# Designing a Minibinder for Carboxymethylenebutenolidase

The target is carboxymethylenebutenolidase: MSTQEQSSLTPAQQAMVDTWEEHTASEFETKSIEATMKTMTENPYVNHVPVMTGGVGKEGVKNFYSTYFIPAQPKNTEVTLVSRTVGQHQIVDELIHKFTHTIEMPWILPGVPPTGKQVEIPIVVVVQFEAGKIAHEHIYWDQASVLAQVGLIDPSKLPVVGARSAEKVQNPTLPPNELIKRVKGQK

The starting binder is: MRRRFRFNEASLEYLYRRLRRLLRAYRELNDSGDDSPEARKKRQNLLQAAMRVLQRIRRYMQQMRQQ

Predicted starting complex, target first:
Amino acid sequence: MSTQEQSSLTPAQQAMVDTWEEHTASEFETKSIEATMKTMTENPYVNHVPVMTGGVGKEGVKNFYSTYFIPAQPKNTEVTLVSRTVGQHQIVDELIHKFTHTIEMPWILPGVPPTGKQVEIPIVVVVQFEAGKIAHEHIYWDQASVLAQVGLIDPSKLPVVGARSAEKVQNPTLPPNELIKRVKGQK
Amino acid sequence: MRRRFRFNEASLEYLYRRLRRLLRAYRELNDSGDDSPEARKKRQNLLQAAMRVLQRIRRYMQQMRQQ
């Protein structure tokens, strides 16, 4: 994907992109709850789908961000944009999210004490807009991969991939089907 | 068509937009004349974030050169 595709957006689409990038910058960079909420509608909704964390309504979403999300970003958190699709009322971001689990992170690992382990996962975010503001977000990832990377499940005994799933998204030439081949070679 | 290399290019353009946004926020805060403890902390946080993004840009430029 290139800058040319980005620059061909309608003014309304560009405004959506600008609002979404202000929203994420306020969450991860400036860590401002006020700036984050200004980008959202009066009745927003956020759901981290694999663990059902988030908020409903302006106060529920504000409480979620201020208590469980913004302060729960490890210092070495890196978010990489892999691809972006911009529709009339929706943005879909394909991201790589990388961090070391050094603090409690209730939005992704609720109830799990810090493990010190590194996590790298693909994330897809579907962002819906109403009247130029963020109305709702659905955030998707593979929770089994997270659990394997932090050592809570054993990937040698389950059809689960760790950080190589994020590596494969970034390098499509990596060999596919290693879990399928493992069954043949191990048994 | 070299689509795999386009992924790195999109990531680099995204990082440049992040950097520009951070630097603009820094300049606006400086221009405001606000020297409160909160403003000083915000300026420091913005500079640290900008430095992290710049280091990410350098890493991606290294990767693209290897391609």

All structures here, and all gains or losses in binding, are computed predictions that no experiment has checked.

## The first helix and its surroundings

Step 1 makes the mutation R17→D in the binder's first helix, and the variant is predicted to bind more weakly than the starting design. The mutation shortens the side chain and reverses its charge, but neither design can be placed reliably on the target, so contacts cannot explain the loss. The starting design remains the reference, the best design so far, on which each step builds.

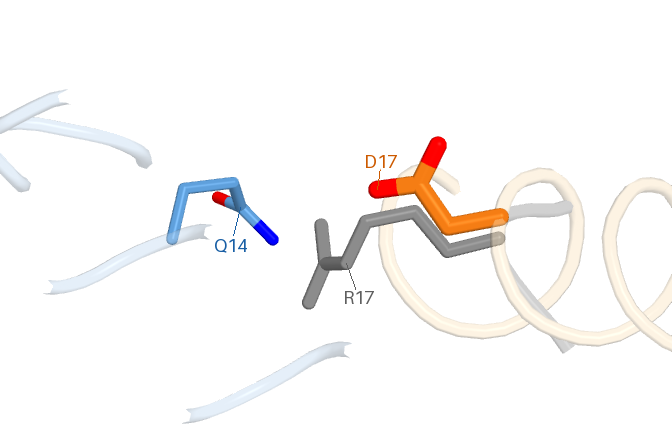
R17→D near target Q14, with the old binder overlaid on the new pose, the old side chain gray, the new one orange and the target blue. Only one of the repeated predictions is pictured each time, with dashes for its possible hydrogen bonds; the text follows the consensus of the predictions, so the two can differ.

Step 2 pairs S11→N with Y14→K in the same helix and is disfavored by the calculation. A hydroxyl becomes an amide and an aromatic ring becomes a charged chain. With the binding mode still uncertain, neither can be blamed individually.

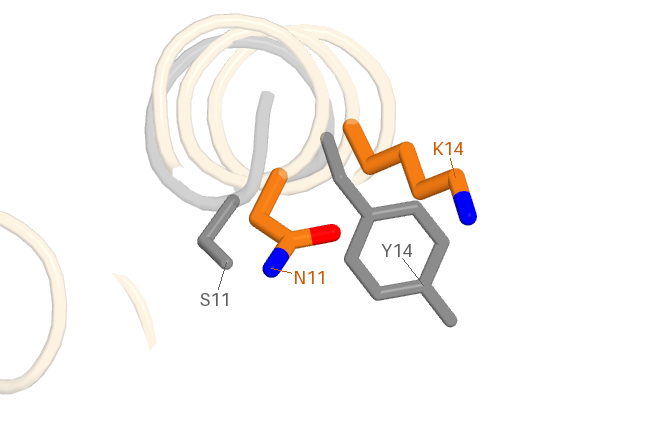
Y14→K and S11→N, with the old binder overlaid on the new pose and no target residue near enough to draw.

Step 3 tests Y14→K alone, which is predicted to be damaging. Lysine is therefore unfavorable even without the change at binder position 11, although no dependable contacts show why.

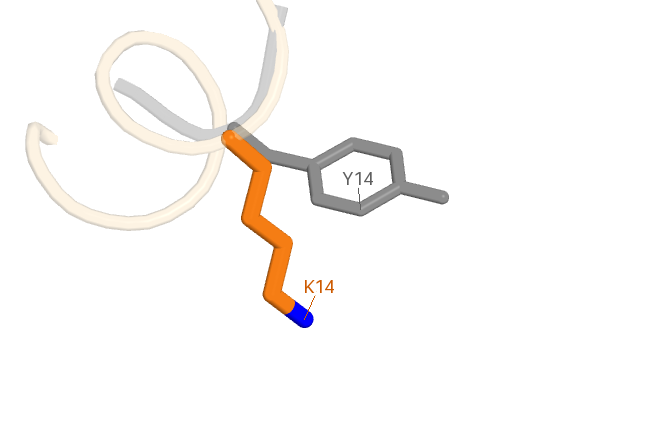
Y14→K, with the old binder overlaid on the new pose and no target residue within drawing range.

Step 4 combines R18→L and L22→Q in the first helix with R52→M and R59→Q in the second, and the result is expected to be a weaker binder. Three positive charges disappear together, but the placement stays unresolved, and so does the cause.

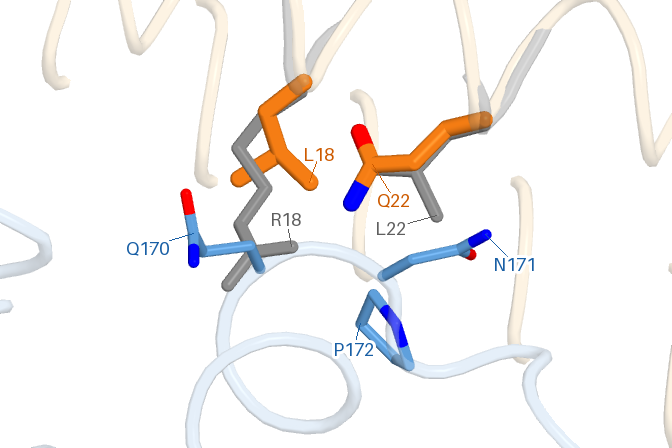
R18→L and L22→Q near target Q170, N171 and P172, with the old binder overlaid on the new pose.

Step 5 makes R6→K and F7→L in the leading loop, R21→N in the first helix and R59→F in the second. The set is predicted to be harmful. It removes two helical charges and a loop aromatic ring, and yields no trustworthy interface to interpret.

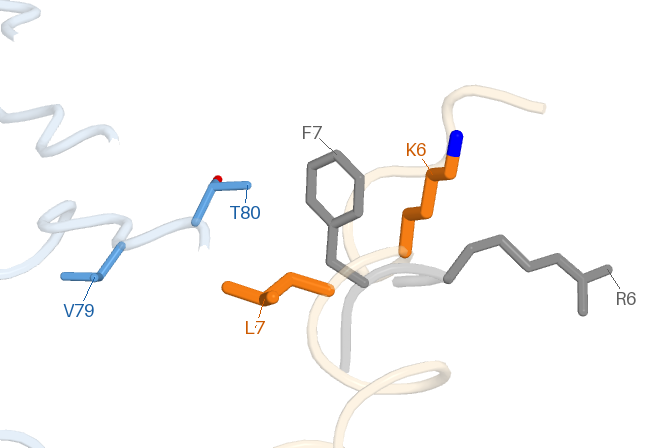
F7→L and R6→K near target V79 and T80, with the old binder overlaid on the new pose.

In step 6, the calculation disfavors R18→Y. An aromatic ring appears to be a poor substitute for this flexible, charged side chain in the first helix, though the model cannot say what either touches.

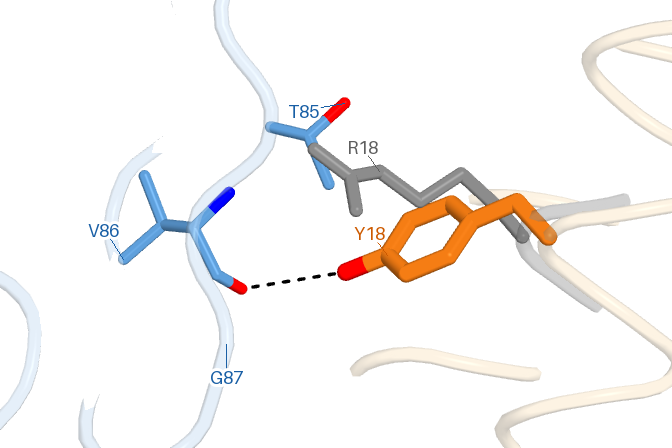
R18→Y near target T85, V86 and G87, with the old binder overlaid on the new pose.

Step 7 introduces A10→V and R17→N, and predicted binding weakens. Both new residues are poorer helix formers than those they replace, which might unsettle the first helix, but there are no firm contacts to support an explanation.

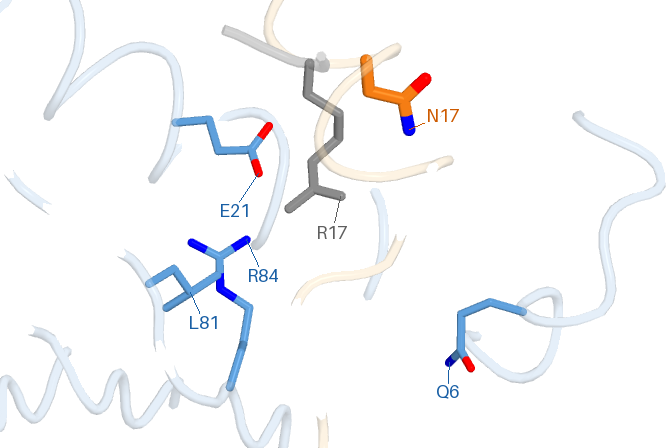
R17→N with target Q6, E21, L81 and R84.

## Positions across both helices

Step 8, R56→Y in the second helix, is predicted to be damaging. Exchanging the positive charge for a bulky ring leaves the binder without a well-defined position on the target.

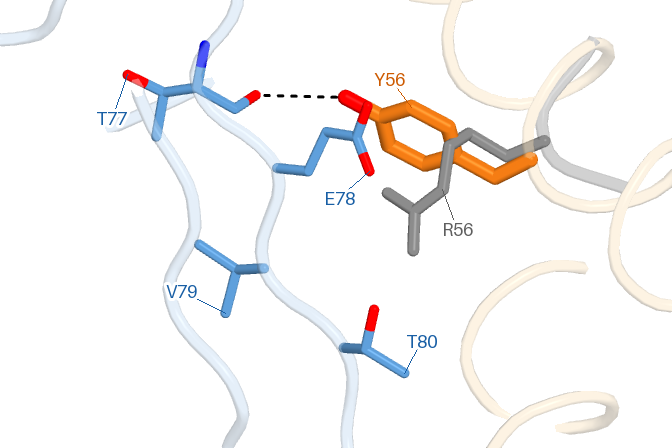
R56→Y with target T77, E78, V79 and T80.

Step 9 changes one residue in each helix, Y14→M and A49→L, and is expected to give a weaker binder. Both new side chains are hydrophobic, yet no clear binding mode emerges to account for the result.

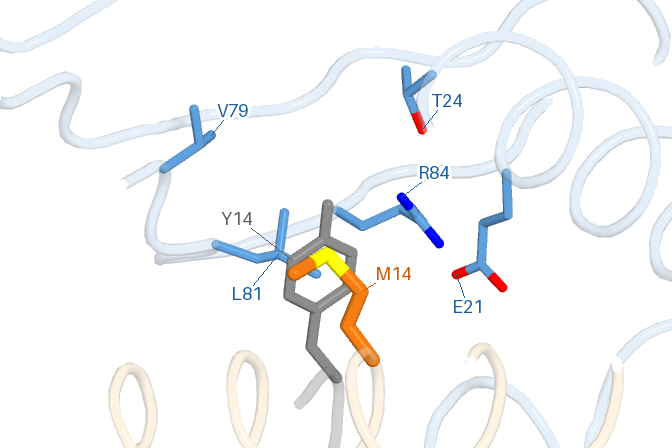
Y14→M with target E21, T24, V79, L81 and R84.

Step 10 makes R4→H in the loop and E13→N in the first helix. The pair is predicted to be tolerated, leaving binding about the same. The placement remains uncertain, and with nothing gained, the mutations are not kept.

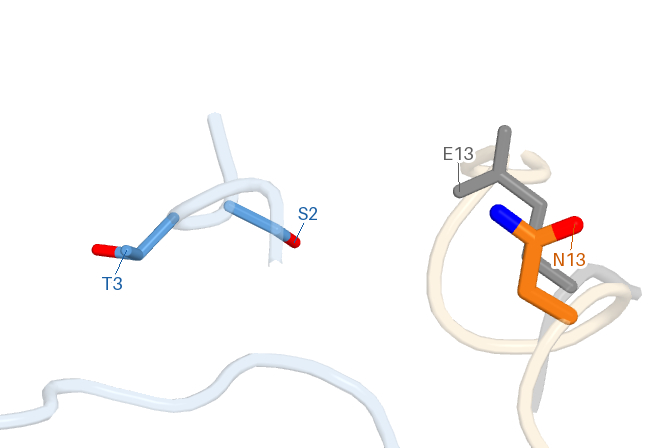
E13→N with target S2 and T3.

Step 11 brings together E13→F, Y14→W, A49→E and R56→W, a combination the calculation disfavors. Large aromatic groups can bury much surface, but these, along with a new acid on the second helix, produce no convincing fit.

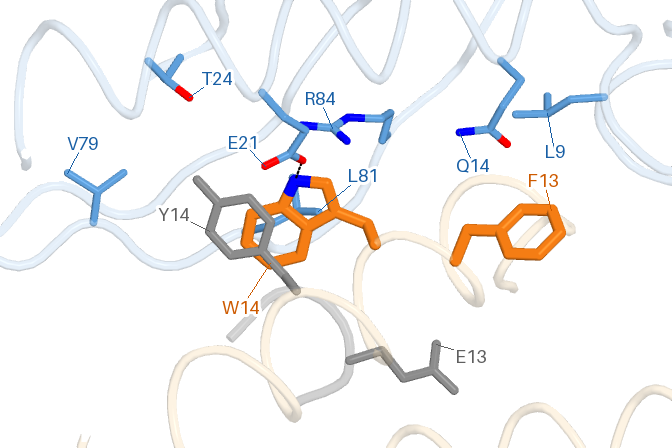
Y14→W and E13→F with target L9, Q14, E21, T24, V79, L81 and R84.

Step 12 tries Y14→L, and the variant is predicted to bind more weakly. Its contacts are again unreliable. Since lysine and leucine each fare worse as single mutations, this binder position may need tyrosine's ring or hydroxyl more than hydrophobicity as such.

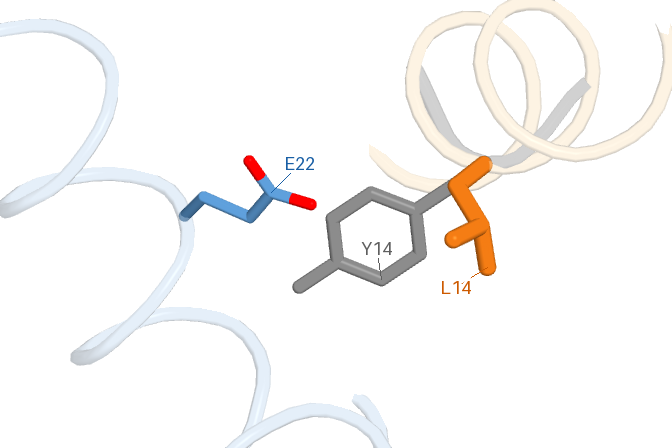
Y14→L near target E22, with the old binder overlaid on the new pose.

Step 13, R56→Q, is predicted to be advantageous. Where the arginine had no assignable partners, the binder now takes up a defined position. Its Q56 rests against target E78 and forms hydrogen bonds with target T80 and the backbone of target V79.

These target residues lie in a strand, and an amide suits exposed strand backbone because it can both donate and accept hydrogen bonds. Removing the charge seems insufficient, since tyrosine is disfavored here, as is the combination containing tryptophan. The likely advantage is glutamine's slim shape and bonding geometry. This variant becomes the reference.

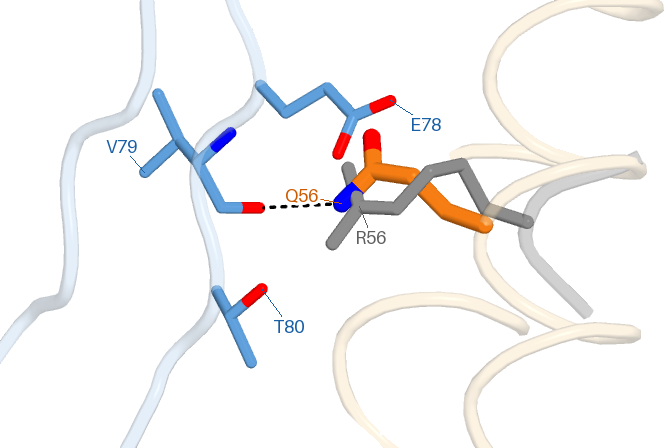
R56→Q with target E78, V79 and T80.

## The ends of the first helix

Step 14 adds E9→P and A25→K, and the design is predicted to bind much more tightly. Binder A25 has no lasting contact with the target, whereas the longer K25 reaches E22 on a target helix and forms a salt bridge.

Binder position 9 makes no persistent contact before or after. However, proline is well suited to the start of a helix, and losing a glutamate may reduce repulsion from this acidic site. The salt bridge is the most visible explanation, but the two contributions cannot be separated. Both mutations join Q56 in the new reference.

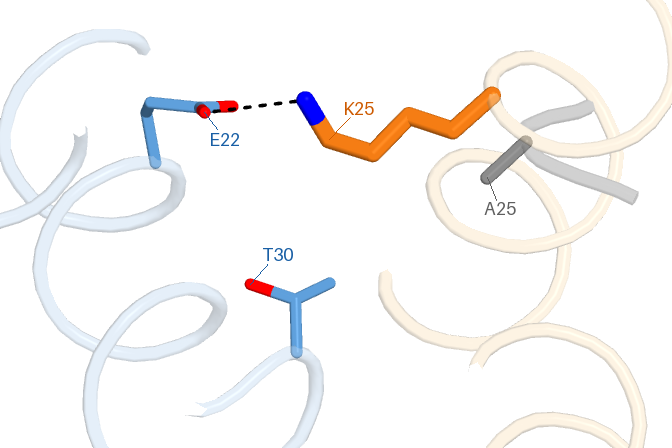
A25→K with target E22 and T30.

Step 15 makes N8→K, S11→Y, K25→N and V53→N, which together are predicted to be severely damaging. In the reference, binder N8 in the loop and S11 in the first helix hydrogen bond to the backbones of target V82 and L81, respectively. Binder K25 pairs with target E22, and binder V53 in the second helix grazes target E29.

The variant no longer has a reliable placement at all. Plausibly, lysine and tyrosine are too large to reproduce the close backbone bonds, while asparagine at position 25 lacks the charge for a salt bridge. No single mutation can be held responsible, and the reference stands.

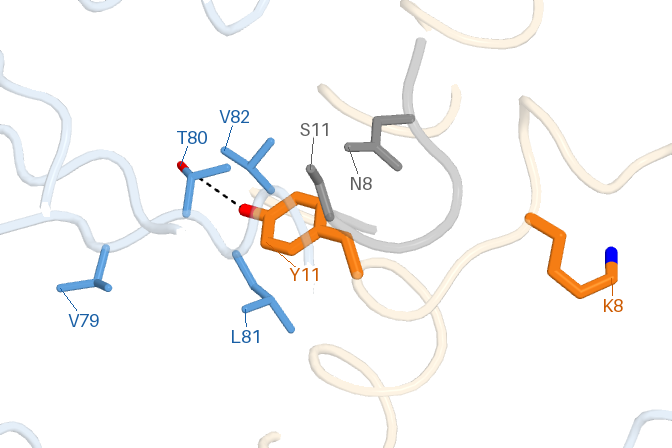
S11→Y and N8→K with target V79, T80, L81 and V82.

## Side chains facing the target's helical surface

Step 16 puts R21→Y and L22→F into the first helix, and the result is expected to be a much weaker binder. Binder R21 lies against target E21 and E22 and forms a salt bridge with the latter. The tyrosine contacts target E22 and A25 but cannot pair charges. Binder L22 leans on target E29, and the phenylalanine extends that contact to target A25 and T30.

The effects spread to unchanged residues. Binder R18 gains a hydrogen bond to target T24 and packing against target T24 and A25, but gives up its bond to the backbone of target V79. Binder Y14 loses its packing against target T80, and binder K25 loses its salt bridge. The added packing apparently cannot repay the loss of charge pairing and strand contacts, and neither mutation is kept.

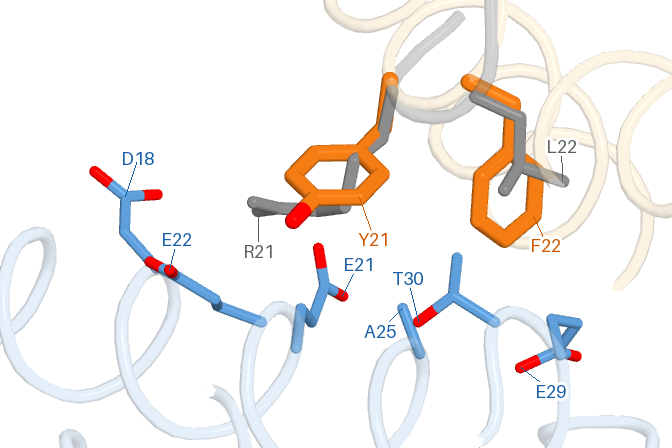
R21→Y and L22→F with target D18, E21, E22, A25, E29 and T30.

Step 17 makes N45→I, L46→I, M51→A and V53→L in the second helix, and the set is predicted to be helpful. Binder N45 has no stable partner on the target, whereas I45 settles against target T30, whose methyl group suits a nonpolar neighbor. Both before and after, binder position 46 only brushes target T30, position 53 only brushes target E29, and position 51 makes no consistent contact. The new packing is a reasonable explanation, although changes within the helix may also contribute. All four mutations are carried forward.

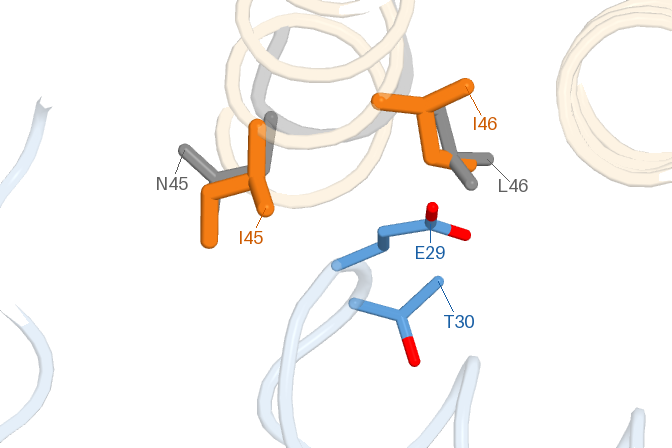
N45→I and L46→I with target E29 and T30.

## The interface as a whole

The best design carries E9→P, A25→K, N45→I, L46→I, M51→A, V53→L and R56→Q. Its interface is modelled with confidence, and it is predicted to bind far more tightly than the starting design.

Its sequence is: MRRRFRFNPASLEYLYRRLRRLLRKYRELNDSGDDSPEARKKRQIILQAAARLLQQIRRYMQQMRQQ

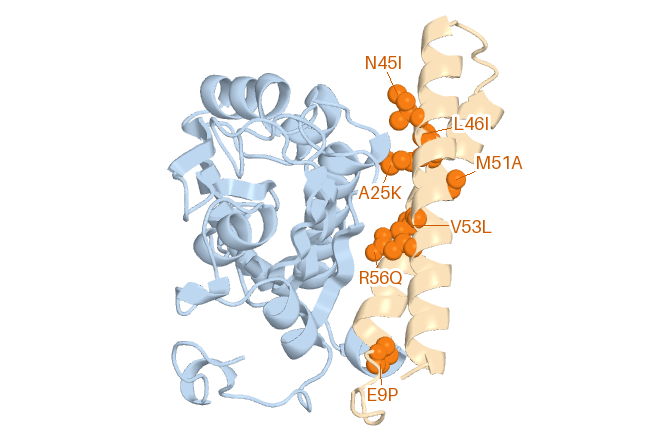
The final complex, with the target pale blue, the binder pale orange and the side chains that differ from the start as orange spheres.

The predictions favor a binder that meets the target's glutamates with long, positively charged side chains. Binder R17 pairs with target E21, despite lying near the like charge of target R84. Binder R18 pairs with target E29, binder R21 and K25 with target E22, and binder R59 with target E78.

Along the target strand from E78 to V82, they favor compact, neutral hydrogen bonding groups, supplied by binder N8, S11 and Q56, with binder R18 also bonding to the backbone. Packing completes the interface: binder Y14 against target T80 and L81, binder F5 against target Q170, binder L22 and A49 against target E29, and binder I45 against target T30.

The calculations argue against removing the first helix's interface charges, replacing binder Y14, or placing an aromatic ring at binder position 56. They favor extra nonpolar contact when it leaves the salt bridges and backbone hydrogen bonds intact.